Engineer: The target is a response regulator from Zetaproteobacteria, possibly just one domain of it.

Target sequence: MLLAEDDEALAFLLEEYLVEAGYDVTVFRRGDDALAALKSEHFDLVLTDIVMPGADGLSLLAHVREQEGDTLVILMTGYSGIENALHAVEQGAYDFVSKPFQLPEIRVRLDNAARYQQLLRRWLEATGGALVTIDTQRSAGMAAVRAYGRQLGGGRS

Starting minibinder: SARRRRIIRIIRRVLELPPKVYRRYVRHIRENPDNSEESRQQRAYFRTLLAQLAAFLRIQQRRLAQ

Predicted complex (target, then binder):
């Protein structure tokens, strides 16, 4: 997973906590460095602050969405960024968390995102992309994913 | 052991962070003396970060004693 956080102390705590939880974490303290990494390699999960030097977290989200892969983005936002984070979830971010947060709040959101991503991959593999009766079932699966995102605040995706 | 050496490196690293965070906290209070919602949230951010650094240090110290 990619972690983008410019606060040295928070980035250290997040990295150590998530590594202990079993995540393989690559850390960037600048948004432009994180964006360059997203362009050069694949990450399953992105946890990013919205406000960072270079590129912001919404620029990372935009890049991930343009790639049309299965990468999931979780945003970290301060008080003034909550409206932008809500709009970003509507535009394809998986979730957000407001600062201040406790480390377990991040863990729960990442674990949910990882489980969701694994379920989608297993479902697509099991269907082979073409069930005989069920172009509708594959489409229904994607619709259920979008409806679930709307219930969690993802609304208009 | 490799495990003990890793825990010691983590402790040395985490000990550097609270003074840096505390200086940022004091600077924020000095530069933002108002009681706006934004200022209160930023103070809460610093206090939470300091508390989590302290808790993380205690966890590592217990692991080292085991």

Analyst: Nothing here has been assayed; all structures and effects on binding are a model's predictions.

Engineer: What do H28F and I59H do to the binder?

Analyst: Together they are predicted to stabilize the complex. In helix 2, I59 has no steady contact, whereas H59 packs against the target's E20 and hydrogen-bonds to it. Binder Q60 gains a hydrogen bond to E20 and R63 adds packing there, although R13 loses its packing on target E8, and F56 on target F12. Position 28, in helix 1, makes no lasting contact either way. The polar cluster around E20 plausibly explains the gain, but neither substitution is isolated. Both enter the parent sequence.

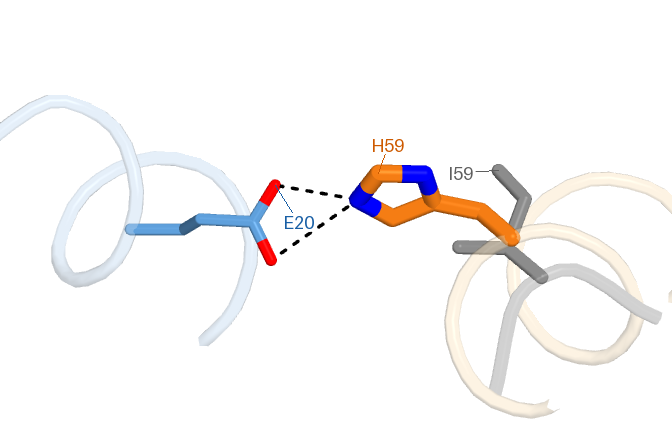
I59H beside target E20, with the old side chain gray, the new one orange and target residues blue. The close-ups each come from a single predicted structure, whose polar contacts are dashed; the text counts only contacts that most of the models share.

Engineer: What about E37G, in helix 2?

Analyst: It is predicted to destabilize the complex greatly. E37 rests against the target's Y79, and with glycine no reliable pose emerges. Glycine offers the ring no side chain and may also loosen the helix.

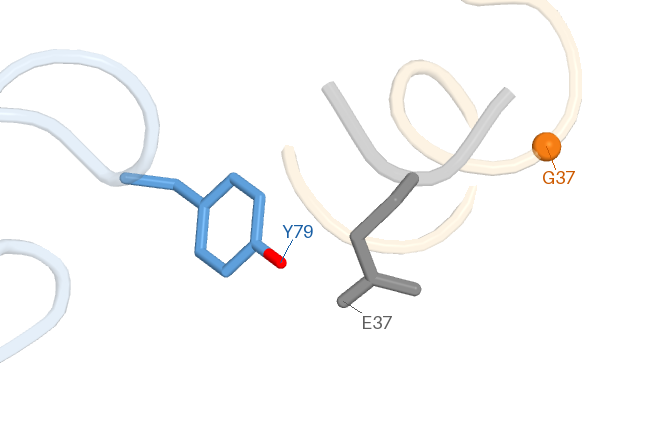
E37G near target Y79, with the variant laid onto the parent's pose.

Engineer: And Y45R with Q52M?

Analyst: Strong destabilization is predicted. Binder Y45 hydrogen-bonds to target D7 and packs against L10 and K99; arginine instead lies on P100, its positive charge close to that of K99. Binder Q52 hydrogen-bonds to the backbone of target F101 and L103 and touches Q102 and L103; methionine offers only packing, on L13 and L103. Binder E37 also leaves Y79. Lost hydrogen bonds and charge repulsion could both contribute.

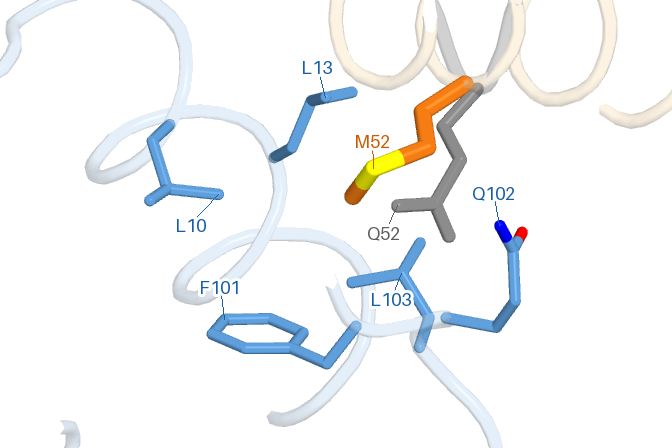
Q52M among target L10, L13, F101, Q102 and L103.

Engineer: How does F56L fare?

Analyst: The prediction is a far less stable complex. In the parent sequence, this helix 2 ring lies against target L13 and E16. The leucine variant has no dependable pose, which suggests that a smaller, branched side chain cannot replace the broad aromatic face.

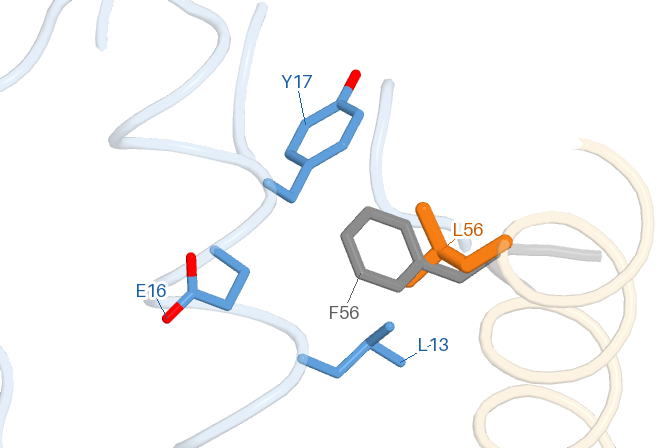
F56L near target L13, E16 and Y17, overlaid on the parent's pose.

Engineer: What happens with V14G, in helix 1?

Analyst: This substitution is predicted to stabilize the complex. V14 packs against target F12, which glycine only grazes. Binder F56 regains its contact with F12, while R13 loses its salt bridge to target E8. Removing bulk may let F12 settle against F56, outweighing glycine's usual cost in a helix. G14 joins F28 and H59 in the parent sequence.

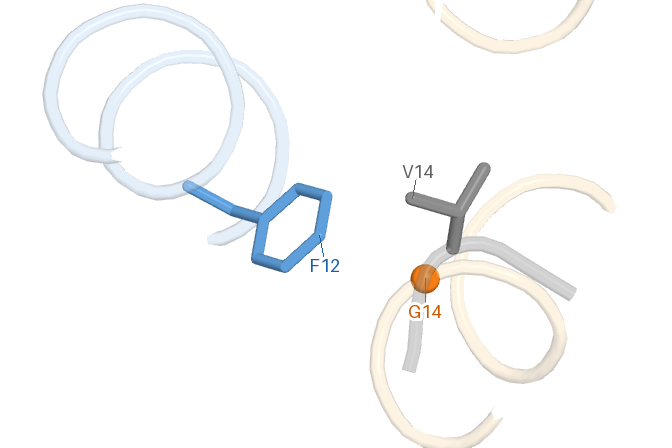
V14G beside target F12.

Engineer: Suppose E37G is combined with R63K?

Analyst: The pair is predicted to destabilize the complex severely. G37 gives up target Y79, and K63 keeps neither arginine's salt bridge nor its packing with target E20. The binder shifts, losing the packing of F56 on F12 and H59 on E20. Since E37G was already damaging alone, lysine's share is unclear.

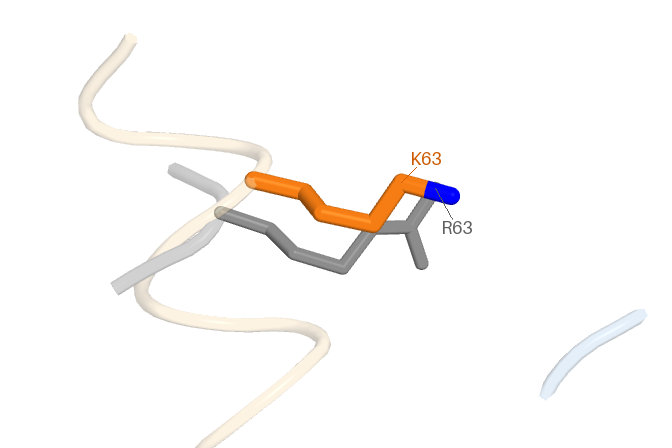
R63K, with the old binder laid onto the new pose and no target residue close enough to draw.

Engineer: And E37G alone, now that the parent sequence has G14?

Analyst: Again, it is predicted to destabilize the complex greatly. The side chain that meets target Y79 is gone, and the pose becomes uncertain. The change at position 14 does not compensate.

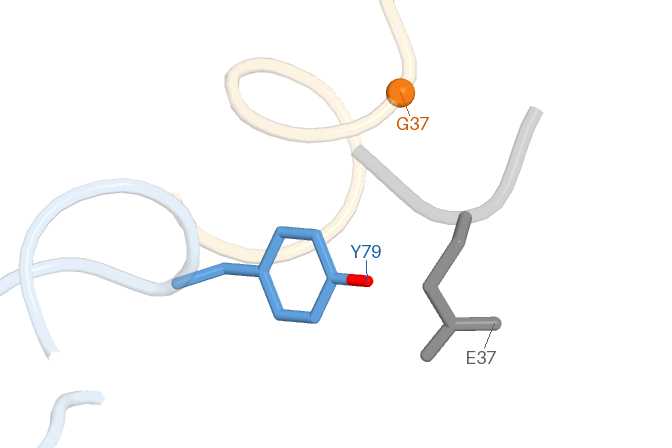
E37G near target Y79, placed on the current parent's pose.

Engineer: What does Q61R do, late in helix 2?

Analyst: A much less stable complex is predicted, with the binder in a different pose. Neither glutamine nor arginine touches the target consistently, so the contacts do not explain this.

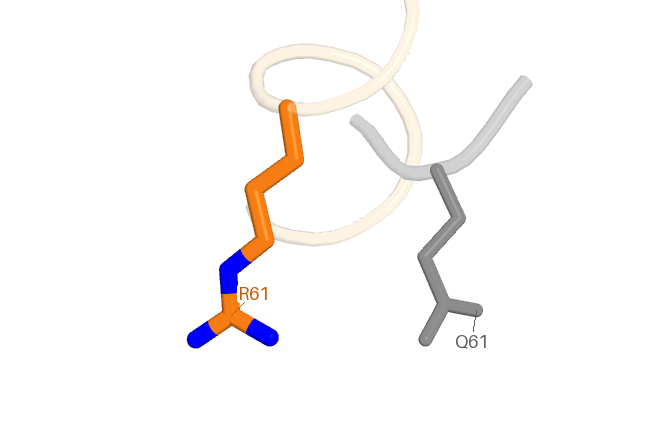
Q61R, with the old binder laid onto the new pose and no target residue near enough to show.

Engineer: How about R13H and K20E, both in helix 1?

Analyst: They are predicted to destabilize the complex sharply, leaving no trustworthy pose. In the parent sequence, R13 packs on target F12 and K20 forms a salt bridge with target E8. Glutamate at 20 would set acid against acid, a plausible cause, though the shorter histidine could matter too.

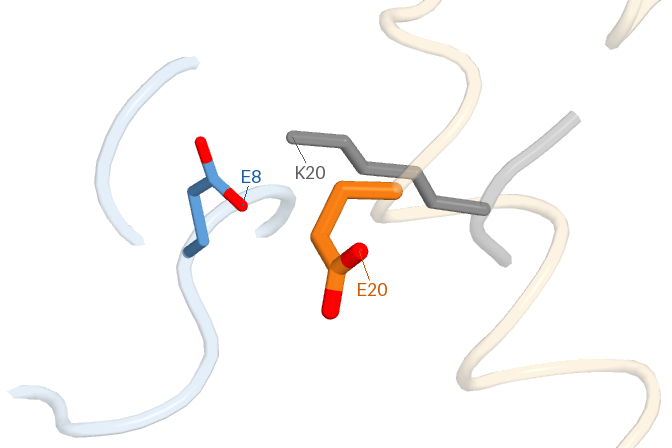
K20E near target E8, overlaid on the parent's pose.

Engineer: What comes of R13Y with Q41F?

Analyst: The model predicts major destabilization. Binder R13 lies against target F12, and Q41, in helix 2, against target Y79. Aromatic replacements might seem suited to those rings, yet no convincing pose results. Rigid rings may fit less well than flexible chains, but either substitution could be responsible.

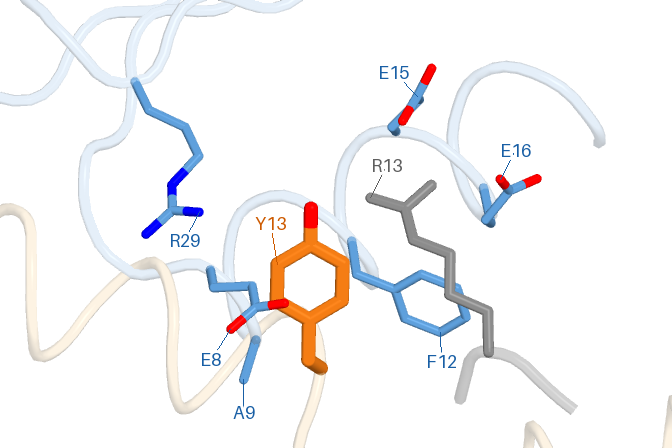
R13Y amid target E8, A9, F12, E15, E16 and R29, laid onto the parent's pose.

Engineer: And R63H by itself?

Analyst: It is predicted to destabilize the complex substantially. R63 packs against target E20 and forms a salt bridge with it; histidine, shorter and mostly neutral, scarcely reaches it. Binder H59 also loses its packing on E20, and Q60 its hydrogen bond. Arginine's reach and charge seem to hold that cluster together.

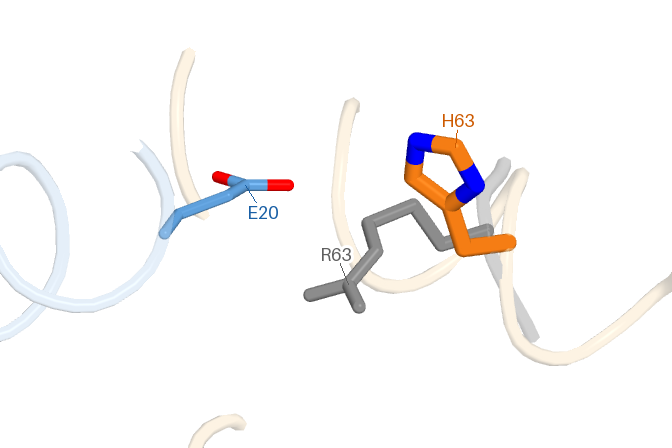
R63H beside target E20.

Engineer: What about Q41N?

Analyst: Predicted stability is essentially unchanged. The shorter amide still packs on target Y79 and adds a hydrogen bond to the backbone of target K99, while binder E37 gains one to Y79. These may merely replace bonds to water. The parent sequence keeps Q41.

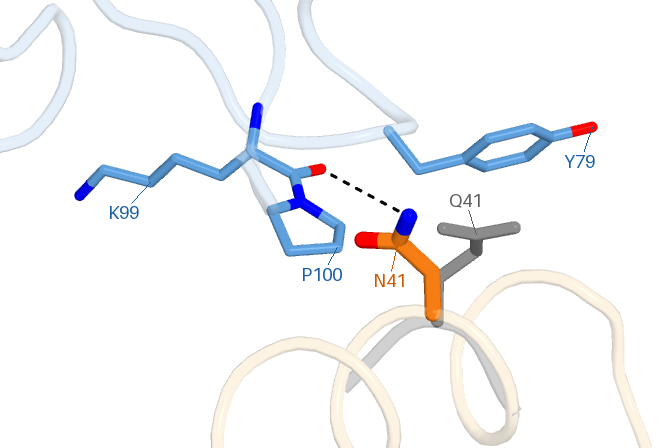
Q41N among target Y79, K99 and P100.

Engineer: How do G14M and V21L, in helix 1, turn out?

Analyst: Together they are predicted to destabilize the complex heavily. M14 packs against target F12, which glycine hardly touched, while valine and leucine at 21 both just brush target A9. The pose shifts, and binder L49, Q52 and F56 lose their packing on A9, L103 and F12, respectively. Crowding at 14 would fit the earlier benefit of glycine, though L21 may contribute.

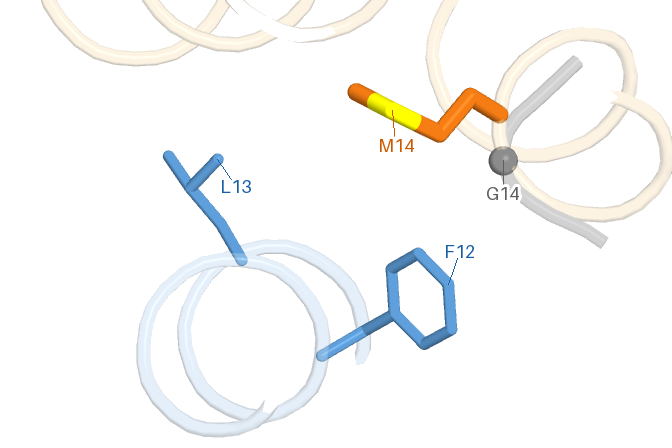
G14M beside target F12 and L13.

Engineer: What if Q52D accompanies F56L?

Analyst: The complex is predicted to be far less stable, with no clear pose. Aspartate is shorter than Q52 and lacks its amide donor for bonding to the target backbone around F101 and L103. Leucine removes the ring that covers target F12, L13 and E16. F56L was damaging alone, so aspartate's own cost is unknown.

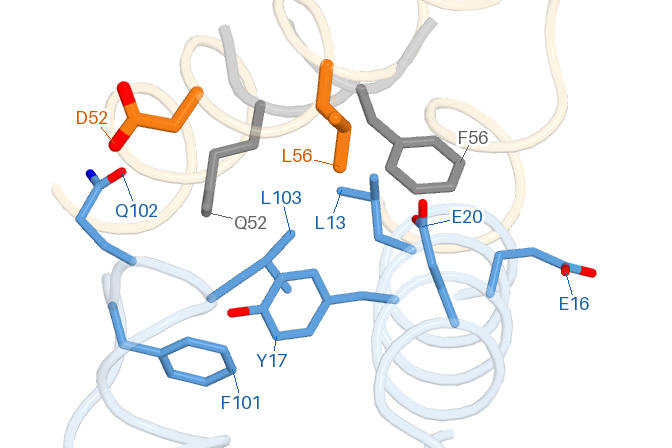
F56L and Q52D near target L13, E16, Y17, E20, F101, Q102 and L103, overlaid on the parent's pose.

Engineer: What does E37R do?

Analyst: It is predicted to leave stability about the same. Arginine retains the packing on target Y79 and adds a hydrogen bond to it. Taken with the glycine variants, this suggests that a long side chain matters more than its charge. The parent sequence retains E37.

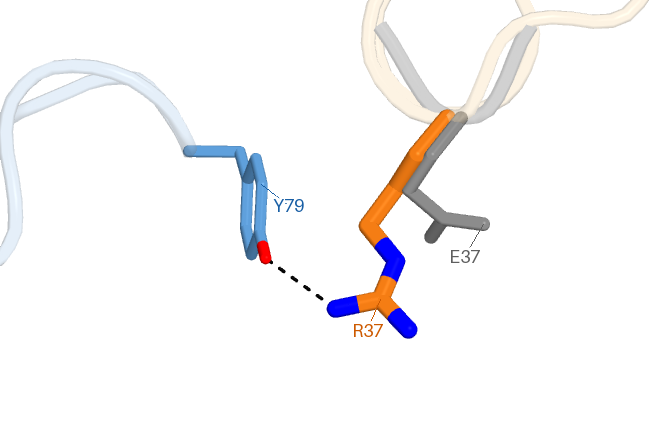
E37R beside target Y79.

Engineer: And K20E with F56M?

Analyst: A large destabilization is predicted, and the binder cannot be placed with confidence. The salt bridge from K20 to target E8 is forfeited, as is the aromatic face against target F12, L13 and E16. Both losses echo earlier variants, but their effects cannot be separated here.

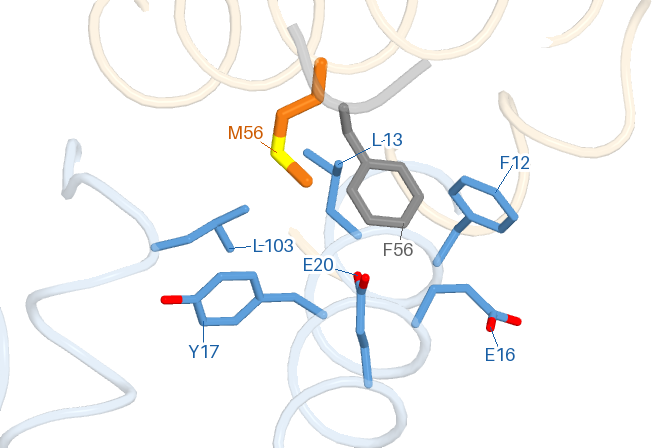
F56M near target F12, L13, E16, Y17, E20 and L103, laid onto the parent's pose.

Engineer: Which design is best overall?

Analyst: The one carrying V14G, H28F and I59H. It is predicted to form a much more stable complex than the starting design, with a confidently modelled interface.

Final sequence: SARRRRIIRIIRRGLELPPKVYRRYVRFIRENPDNSEESRQQRAYFRTLLAQLAAFLRHQQRRLAQ

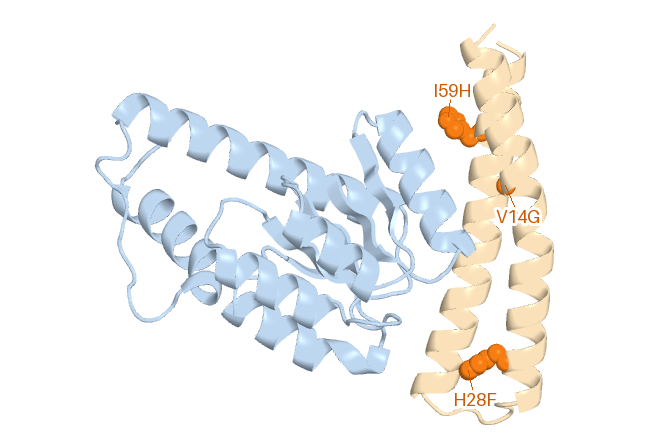
The whole final complex, with the target pale blue, the binder pale orange and side chains that differ from the start as orange spheres.

Engineer: So what does this target want from a binder?

Analyst: The predictions favor hydrophobic packing bordered by polar contacts. Binder L17, L49, L53 and the aromatic F56 cover target A9, L10, F12 and L13, with minimal bulk at binder position 14. Positive R6, K20, R24 and R63 pair with target E16, E8, D7 and E20, respectively, and H59 and Q60 add hydrogen bonds to E20. Y45 bonds to target D7, and Q52 to the backbone of F101 and L103. Beside target Y79, binder position 37 accepts glutamate or arginine, and 41 either amide.

The predictions argue against glycine at 37, leucine at 56, histidine at 63 and, for unexplained reasons, arginine at 61. On the weaker evidence of paired substitutions, they also discourage bulk at 14, replacing R13 or Q52, and placing like charges near target E8 or K99.